# Antibody mutations at the surface of a CoA-binding protein

The target is a CoA-binding protein from a bacterium of the candidate phyla, possibly a single domain of it. Its site combines helices, a short strand and loops, and the binder is an antibody Fv.

Target: MKIALFGASPRPDSLALKIQNHTISWNQTFLPINPKYEEIDGIKTYPDLTSLPEMPDLVVFMTNPQISLTLLDQVATKKVKKVWFQPGSFDDSVISKAETLGLKINTTHCILVAPQNLVEEFVNKD

Starting Fv: VH: EVQLVESGGGLVQPGRSLRLSCTTSGFKFRYNGISWFRQAPGKGLEWVGFIGFYYLDGTAEYAAFVKGRFTISRDDSRSIAYLQMTSLKPEDTAVYYCSRRSNNFYKPDYWGQGTLVTVSS VL: DILMTQTPLSLSVTPGQPASISCKSSQSRPEDYLHFFLYWYLQKPGQSPQLLIYEASKRASGVPERFSGSGSGTDFTLKIRRVEAEDVGVYYCMQAVYPKGTFGQGTKVEIK

Predicted starting complex, target first:
Amino acid sequence: MKIALFGASPRPDSLALKIQNHTISWNQTFLPINPKYEEIDGIKTYPDLTSLPEMPDLVVFMTNPQISLTLLDQVATKKVKKVWFQPGSFDDSVISKAETLGLKINTTHCILVAPQNLVEEFVNKD
Amino acid sequence: EVQLVESGGGLVQPGRSLRLSCTTSGFKFRYNGISWFRQAPGKGLEWVGFIGFYYLDGTAEYAAFVKGRFTISRDDSRSIAYLQMTSLKPEDTAVYYCSRRSNNFYKPDYWGQGTLVTVSS
Amino acid sequence: DILMTQTPLSLSVTPGQPASISCKSSQSRPEDYLHFFLYWYLQKPGQSPQLLIYEASKRASGVPERFSGSGSGTDFTLKIRRVEAEDVGVYYCMQAVYPKGTFGQGTKVEIK
Repeated sequence: MKIALFGASPRPDSLALKIQNHTISWNQTFLPINPKYEEIDGIKTYPDLTSLPEMPDLVVFMTNPQISLTLLDQVATKKVKKVWFQPGSFDDSVISKAETLGLKINTTHCILVAPQNLVEEFVNKD
Repeated sequence: EVQLVESGGGLVQPGRSLRLSCTTSGFKFRYNGISWFRQAPGKGLEWVGFIGFYYLDGTAEYAAFVKGRFTISRDDSRSIAYLQMTSLKPEDTAVYYCSRRSNNFYKPDYWGQGTLVTVSS
Repeated sequence: DILMTQTPLSLSVTPGQPASISCKSSQSRPEDYLHFFLYWYLQKPGQSPQLLIYEASKRASGVPERFSGSGSGTDFTLKIRRVEAEDVGVYYCMQAVYPKGTFGQGTKVEIK
């Protein structure tokens, strides 16, 4: 499974770095996105979703809701259908836009505590 | 203003069924999850279960003590969540609360005032 | 699953004095991100629970600054810098890992 993260960060106290390490421990491909960084913990980081070398199966949001709202345009452009919102990354406007774009979304589970098979089922469900 | 109001409590005999309602207002019900909690008289708070708001596929999760006896559902058009209780036991006697599960770190931030369920002969 | 243990279970405080309540999770690994799912509630006599603290340390809207939360991993603390008469009630910690929630036993706070 290929997982992209909006809001990737190298900060040691950041949940973003914990998500990076967590998904790598699942032996999954991790594609960090943040225009501020070229590399995070030895992983090449990309400025946006459209510059990724591969199509992600899942896009995870760690950005504040205002930023998440604008970044959904990149999800639509790249035609990714599966979106995982981390706590604090969404509000009613974000959800409404995701619905309008026809996305399948998670808003109920944090990826750091969700079982791996639950995330895989979400990605693989029609 | 955010409001949740539980209703449907009352006296019921063991083995019978009862449906509780959580009527909500002041927020976009369709974009929020609902948790159910209970508190037996003189005891602490206990989580009963939760229902999410996935666009295509709602999810409900339950505490282990439920053992298939309770079902949580929602009616988004009416902004109401339900707790259907079956095979009720004296141990289920409690004040039942519903609470909004916030989009930010899933916090149960607003609670109703509760409805009392008494399971007794 | 997770057991949340509160100490003390009862606390009698002179108005204006500090109070401190401990909450410990039976989870054996002190994961730094678990504090995001740690809440404190106050249940005043005859009322429903009110959220005081979320993310272990953030005050909910309208909660006075005398309330503070701290901790990470398995050990969490609620402090009331100067207890007031309206602070009487039962305080609960709750940890919601996944959608599940587990409450501590509660700490009854009374005024001397």

The structures are models, and every change in binding comes from prediction, not experiment. Antibody residues are marked VH or VL and numbered sequentially along each chain; unmarked residues are the target's. Each mutant is built from and compared with the incumbent, the best design so far.

## The acidic helix and the His109 loop

Aspartate in place of VH Tyr31, with isoleucine in place of VL Asp32, ranks far lower. VH Tyr31 lies against Asp92, Ile95 and Ser96 and hydrogen-bonds to Glu99, while VL Asp32 has no steady partner. A carboxylate may be repelled by this acidic helix, but the mutant cannot be placed reliably, so its contacts are unknown.

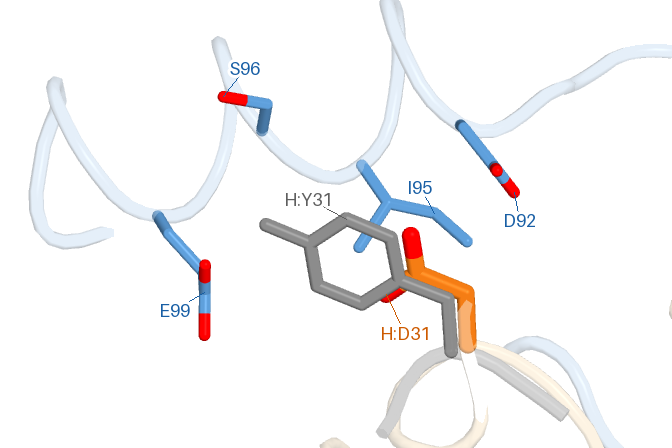
Aspartate in place of VH Tyr31, overlaid on the earlier pose near Asp92 and Glu99, with the old side chain gray, the new orange and target residues blue. Dashes in these pictures mark polar contacts in a single prediction; the text goes by what most predictions agree on, which may be fewer bonds.

Predicted affinity decreases with leucine in place of VH Gly52, tryptophan in place of VH Tyr106 and glycine in place of VL Tyr98. The leucine reaches Thr108. The tryptophan covers much the same surface as its predecessor, but trades hydrogen bonds to the His109 and Cys110 backbone for bonding to that of Thr107. The glycine gives up His109, Ala114, Pro115 and Leu118. Losing either tyrosine could be responsible.

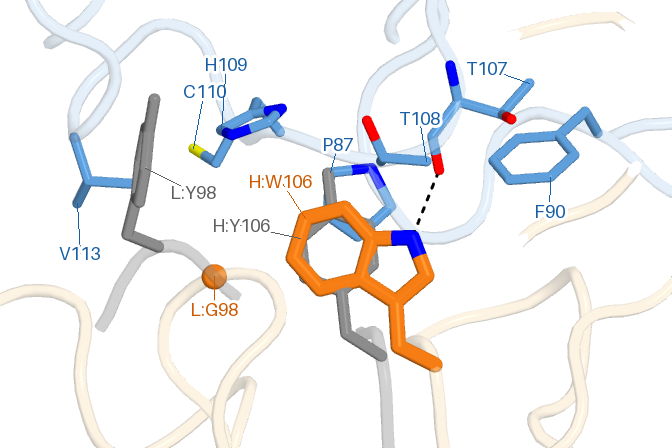
Tryptophan in place of VH Tyr106 and glycine in place of VL Tyr98, with Pro87, His109 and Cys110.

## The Leu15 patch and the Phe90 loop

With serine in place of VH Asn104 and isoleucine in place of VL Tyr33, the Fv is predicted to bind more tightly and becomes the incumbent. The isoleucine keeps Lys18 and Leu112 and exchanges Val113 for Leu15, suggesting that a branched aliphatic group suits this largely nonpolar patch. The asparagine only grazed Gly88, and the serine has no steady contact here.

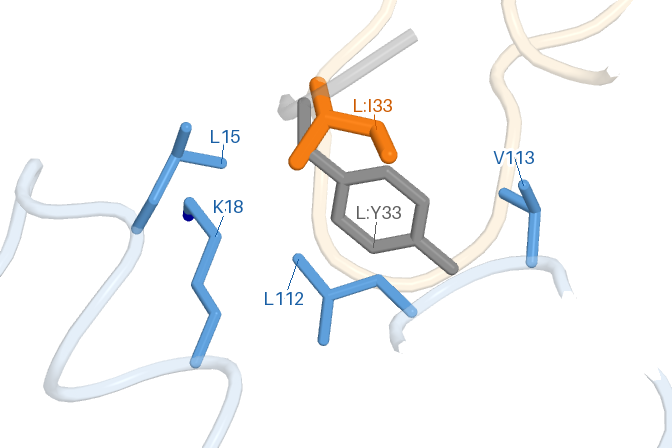
Isoleucine in place of VL Tyr33, with Leu15, Lys18, Leu112 and Val113.

Arginine in place of VH Asn103, tyrosine in place of VL Pro30 and threonine in place of VL Pro99 together rank higher and are carried forward. The asparagine rested on Phe90; the longer, positive arginine also reaches Asp91, forms a salt bridge with Asp92 and bonds backbone to backbone with Gly88. VL Tyr30 finds Val113, and VL Thr99 hydrogen-bonds to His109, which the proline merely touched. VL Asp32 also pairs with Lys18, so the gain has several possible sources.

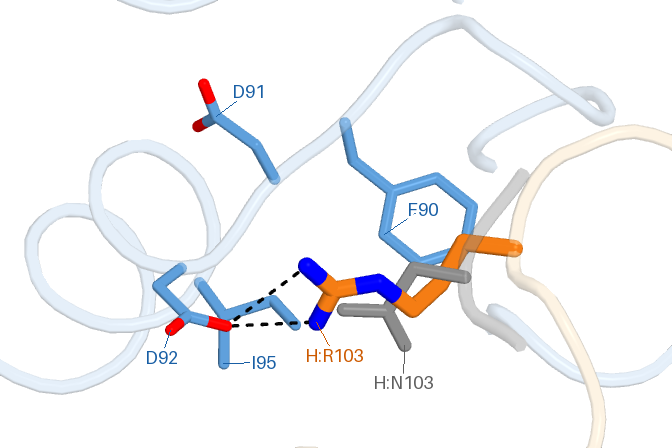
Arginine in place of VH Asn103, with Phe90, Asp91, Asp92 and Ile95.

## CDR-H2 along the strand

Leucine in place of VH Tyr55, plus glutamine in place of VH Leu56, is expected to reduce affinity sharply. The tyrosine lay along Leu103, Lys104 and Ile105 and hydrogen-bonded to the Leu103 backbone; its replacement touches only Glu99 and Ile105. The glutamine turns a glancing contact into hydrogen bonds with Thr107 and Thr108, which points to the missing tyrosine as the likelier cause.

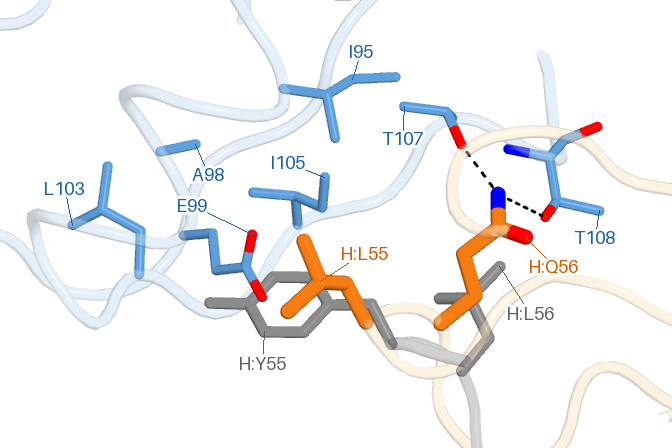
Leucine in place of VH Tyr55 and glutamine in place of VH Leu56, with Leu103, Ile105, Thr107 and Thr108.

A mutant with histidine in place of VH Phe53 and asparagine in place of VL Phe36 is predicted to bind much more weakly. The histidine hydrogen-bonds to Thr107 but leaves Ile95. The asparagine still meets Leu15, though with a polar group, and VL Asp32 loses its salt bridge to Lys18. Polar side chains probably cover these hydrophobic residues poorly.

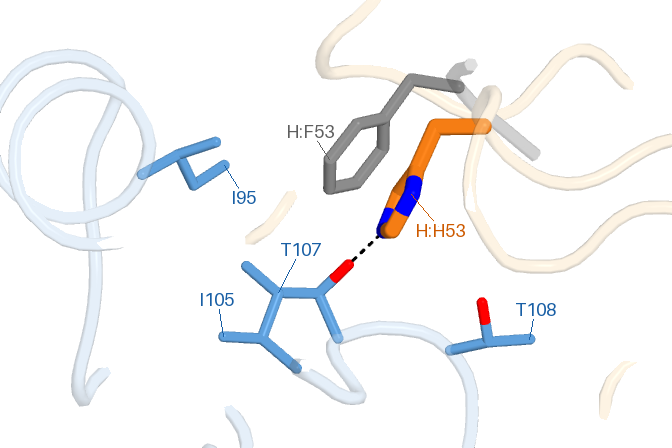
Histidine in place of VH Phe53, with Ile95, Ile105 and Thr107.

Predicted affinity increases with asparagine in place of VH Gly52, glutamine in place of VH Leu56 and isoleucine in place of VL Val97, giving a new incumbent. Where there was little contact, the asparagine hydrogen-bonds to Thr107 and Thr108, and the glutamine to Thr107 and the Ile105 backbone. Amides, which both donate and accept hydrogen bonds, plausibly suit this polar edge. VL Ile97 stays on Val113, and the retained VH Tyr55 adds Ile95 and Ala98.

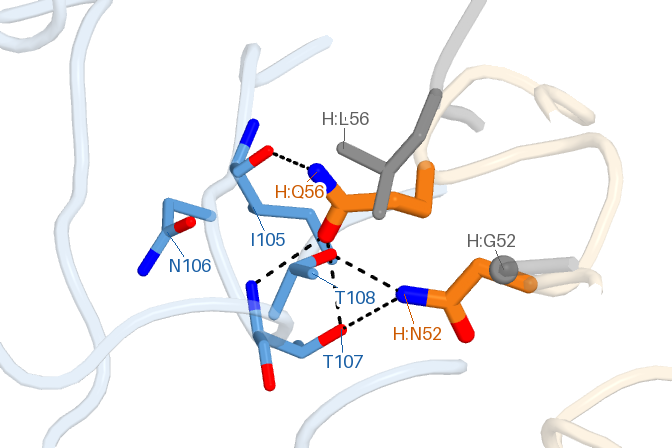
Glutamine in place of VH Leu56 and asparagine in place of VH Gly52, with Ile105 through Thr108.

## The first CDRs of both chains

Leucine in place of VH Tyr31 and valine in place of VL Ile33 leave predicted affinity about level, and the incumbent stays. The leucine keeps Asp92 and Ile95 but loses Ser96 and the Glu99 hydrogen bond, while the shorter valine holds only Lys18. The lost contacts appear dispensable here.

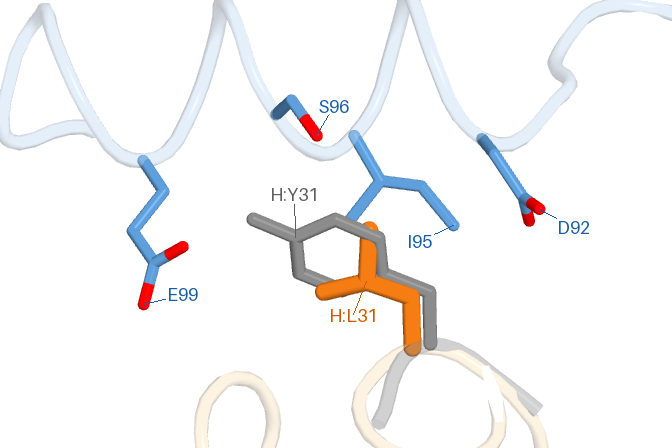
Leucine in place of VH Tyr31, with Asp92, Ile95, Ser96 and Glu99.

The mutant carrying leucine in place of VH Gly33 and tyrosine in place of VH Lys107 ranks higher and takes over as incumbent. Neither old residue had a steady contact; the leucine only brushes Thr108, and the tyrosine has no steady partner. Nearby, VH Arg101 shifts its hydrogen bonding from Thr108 to Thr107. The contacts do not explain the gain, which may come from reshaped loops.

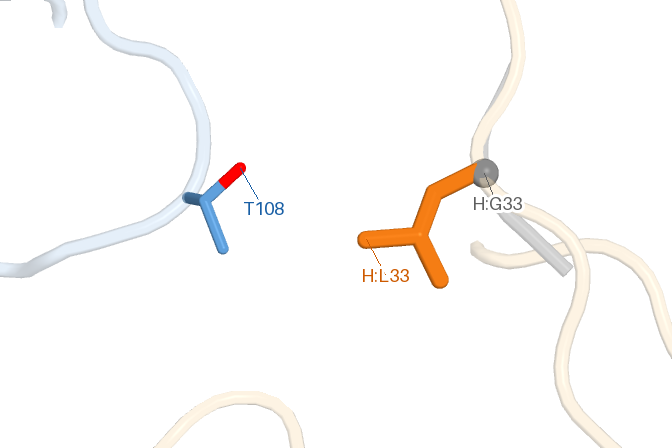
Leucine in place of VH Gly33, beside Thr108.

## Between the helix and the strand

Phenylalanine in place of VH Tyr55, threonine in place of VH Arg101 and tyrosine in place of VL Thr99 rank about even with the incumbent and are not kept. The phenylalanine retains Ile95, Ala98, Glu99 and Ile105, but loses Leu103 and the tyrosine's backbone hydrogen bonds. The threonine lets go of Thr107, while VL Tyr99 bonds to His109 instead of Thr108. The hydroxyl of VH Tyr55 seems optional, although gains could be masking losses.

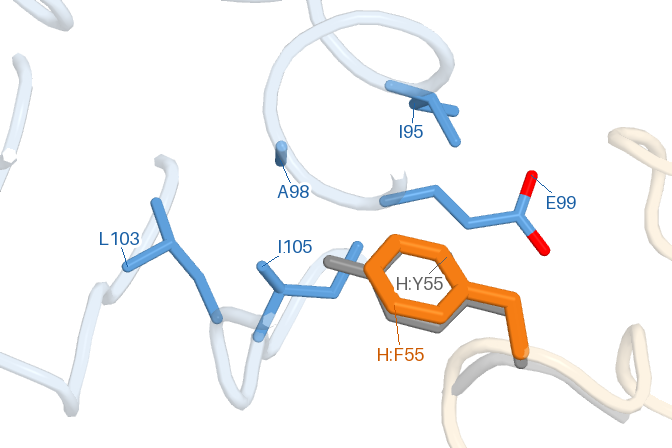
Phenylalanine in place of VH Tyr55, with Ile95, Ala98, Glu99, Leu103 and Ile105.

Glycine in place of VH Tyr55, again with tyrosine in place of VL Thr99, is expected to reduce affinity. VL Tyr99 rests on Thr108 and His109, this time without hydrogen bonding, and the glycine loses all steady contact with helix and strand. Since the previous mutant shares the VL mutation, the comparison suggests that the VH ring matters.

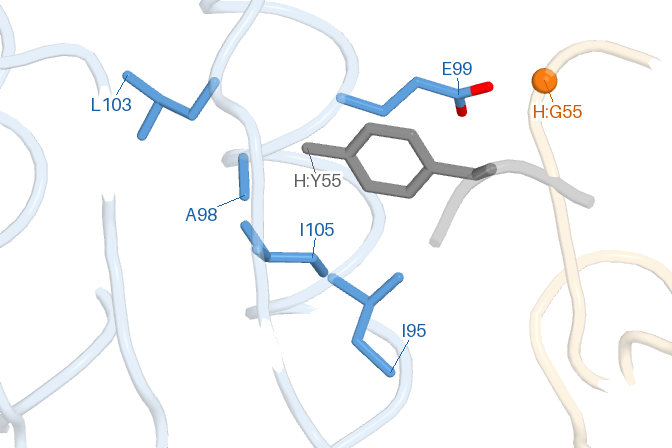
Glycine in place of VH Tyr55, with Ile95, Ala98, Leu103 and Ile105.

## The stretch from Thr107 to Cys110, and its neighbors

Predicted affinity decreases steeply with tyrosine in place of VH Gln56 and arginine in place of VH Tyr106. The new tyrosine engages only Ile105, abandoning the glutamine's hydrogen bonds to Thr107 and Thr108. The arginine touches His109 and bonds to the Thr108 backbone, but leaves Pro87 and Cys110. VH Tyr55 also loses Ile95, so the disturbance seems to spread.

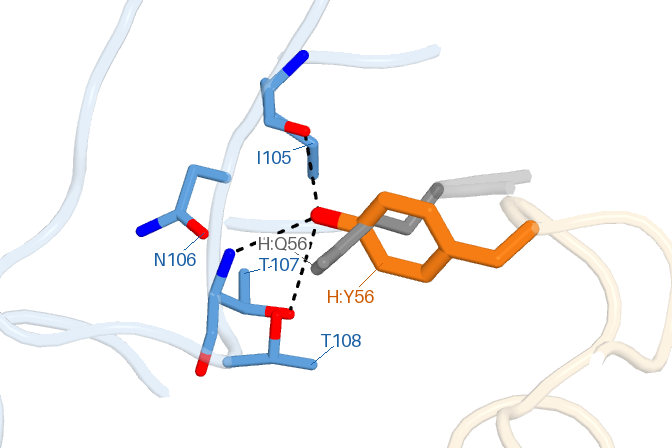
Tyrosine in place of VH Gln56, with Ile105, Asn106, Thr107 and Thr108.

Serine in place of VH Gln56, leucine in place of VH Tyr106 and methionine in place of VL Tyr98 give a mutant predicted to bind more weakly. The serine seems too short to keep the glutamine's hydrogen bonds. The leucine holds only Pro87, losing Thr108, His109 and Cys110. The methionine preserves contact with Val113, making the VH mutations the likelier causes.

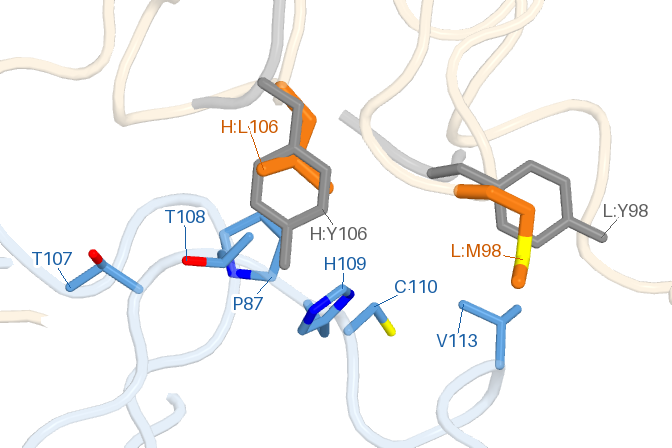
Leucine in place of VH Tyr106 and methionine in place of VL Tyr98, with Pro87, His109, Cys110 and Val113.

Threonine in place of VH Lys28, with tyrosine in place of VH Phe105, makes little difference to predicted affinity, and neither is adopted. The threonine only skims Asp92, which the lysine lay against. Either ring covers Pro87 and Gly88, and the added hydroxyl finds no partner.

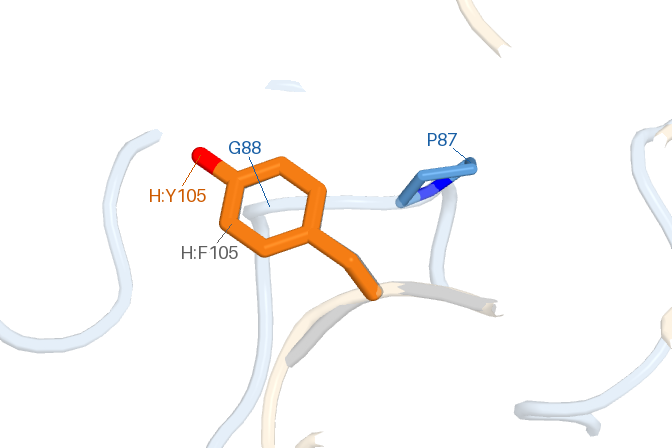
Tyrosine in place of VH Phe105, with Pro87 and Gly88.

The combination of serine in place of VH Tyr31, histidine in place of VH Gln56 and glutamine in place of VH Arg101 ranks lower. The serine bonds to Asp92 but gives up Ile95, Ser96 and Glu99. The histidine keeps Ile105, Asn106 and bonding to the Thr107 side chain, but loses Thr108, and the new glutamine releases Thr107. VH Arg101 was replaced earlier without a net cost, so the other mutations may matter more.

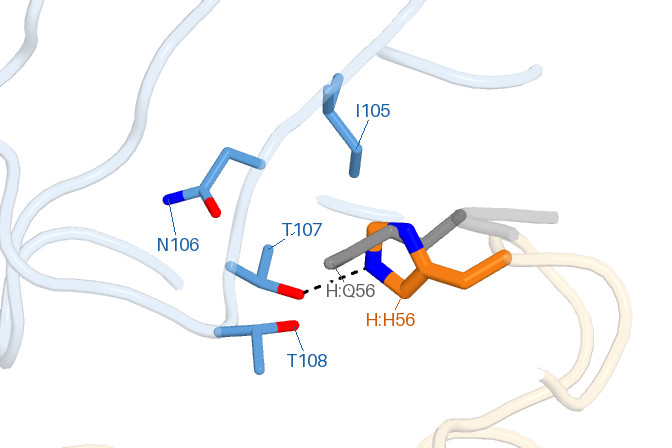
Histidine in place of VH Gln56, with Ile105, Asn106, Thr107 and Thr108.

Asparagine in place of VH Tyr55, lysine in place of VH Arg101 and phenylalanine in place of VH Arg103 are together expected to reduce affinity. The asparagine bonds to the Leu103 and Ile105 backbone but loses the helix, and the lysine does not hold Thr107. The phenylalanine meets Phe90, Asp91 and Ile95 instead of Asp92, while VH Ser104 loses its hydrogen bonds to Gly88 and Phe90. The result again fits a preference for a ring at VH position 55, without isolating it.

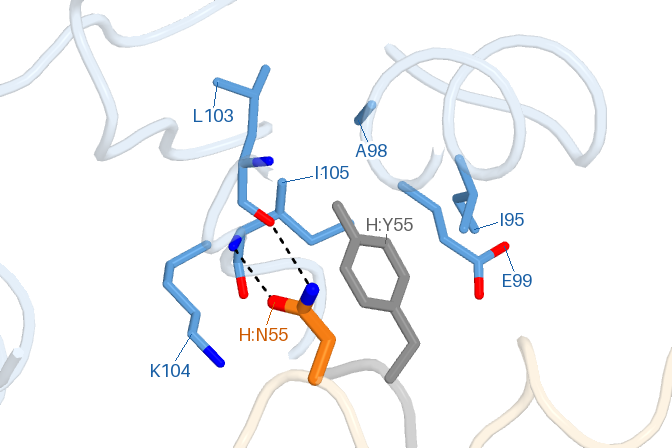
Asparagine in place of VH Tyr55, with Ile95, Ala98, Leu103 and Ile105.

## The whole interface

The best design is the incumbent that gained VH Leu33 and VH Tyr107. It also carries VH Asn52, VH Gln56, VH Arg103, VH Ser104, VL Tyr30, VL Ile33, VL Ile97 and VL Thr99. It ranks far higher than the starting Fv, with a confidently predicted interface.

Final Fv: VH: EVQLVESGGGLVQPGRSLRLSCTTSGFKFRYNLISWFRQAPGKGLEWVGFINFYYQDGTAEYAAFVKGRFTISRDDSRSIAYLQMTSLKPEDTAVYYCSRRSRSFYYPDYWGQGTLVTVSS VL: DILMTQTPLSLSVTPGQPASISCKSSQSRYEDILHFFLYWYLQKPGQSPQLLIYEASKRASGVPERFSGSGSGTDFTLKIRRVEAEDVGVYYCMQAIYTKGTFGQGTKVEIK

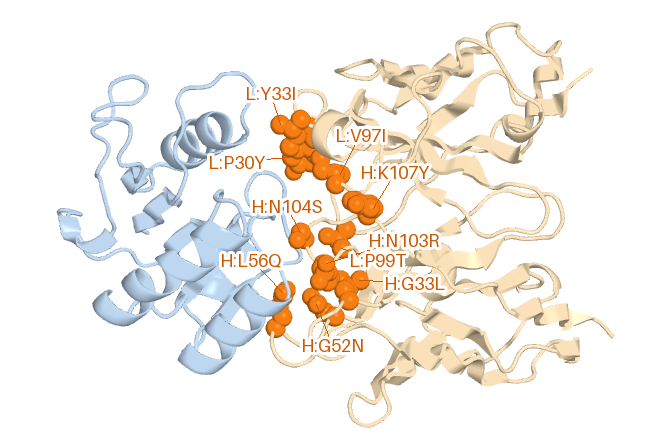
The final complex, with the target pale blue, the Fv pale orange and side chains that differ from the start as orange spheres.

Although mutations were only tested in groups, the predictions favor aromatic rings at VH positions 53 and 55, against Ile95 and Ile105, and tyrosine at VH position 106, spanning Pro87, His109 and Cys110. They favor amides at VH positions 52 and 56 for hydrogen bonding with Thr107 and Thr108. Around Leu15, Leu112 and Val113, they favor nonpolar cover such as VL Ile33, VL Phe36 and VL Ile97.

The acidic helix appears to suit VH Arg30 and VH Arg103, with tyrosine or leucine at VH position 31. The predictions argue against aspartate there, polar replacements for VH Phe53 and VL Phe36, removing the ring of VH Tyr55, and giving up the hydrogen bonds of VH Gln56 or VH Tyr106.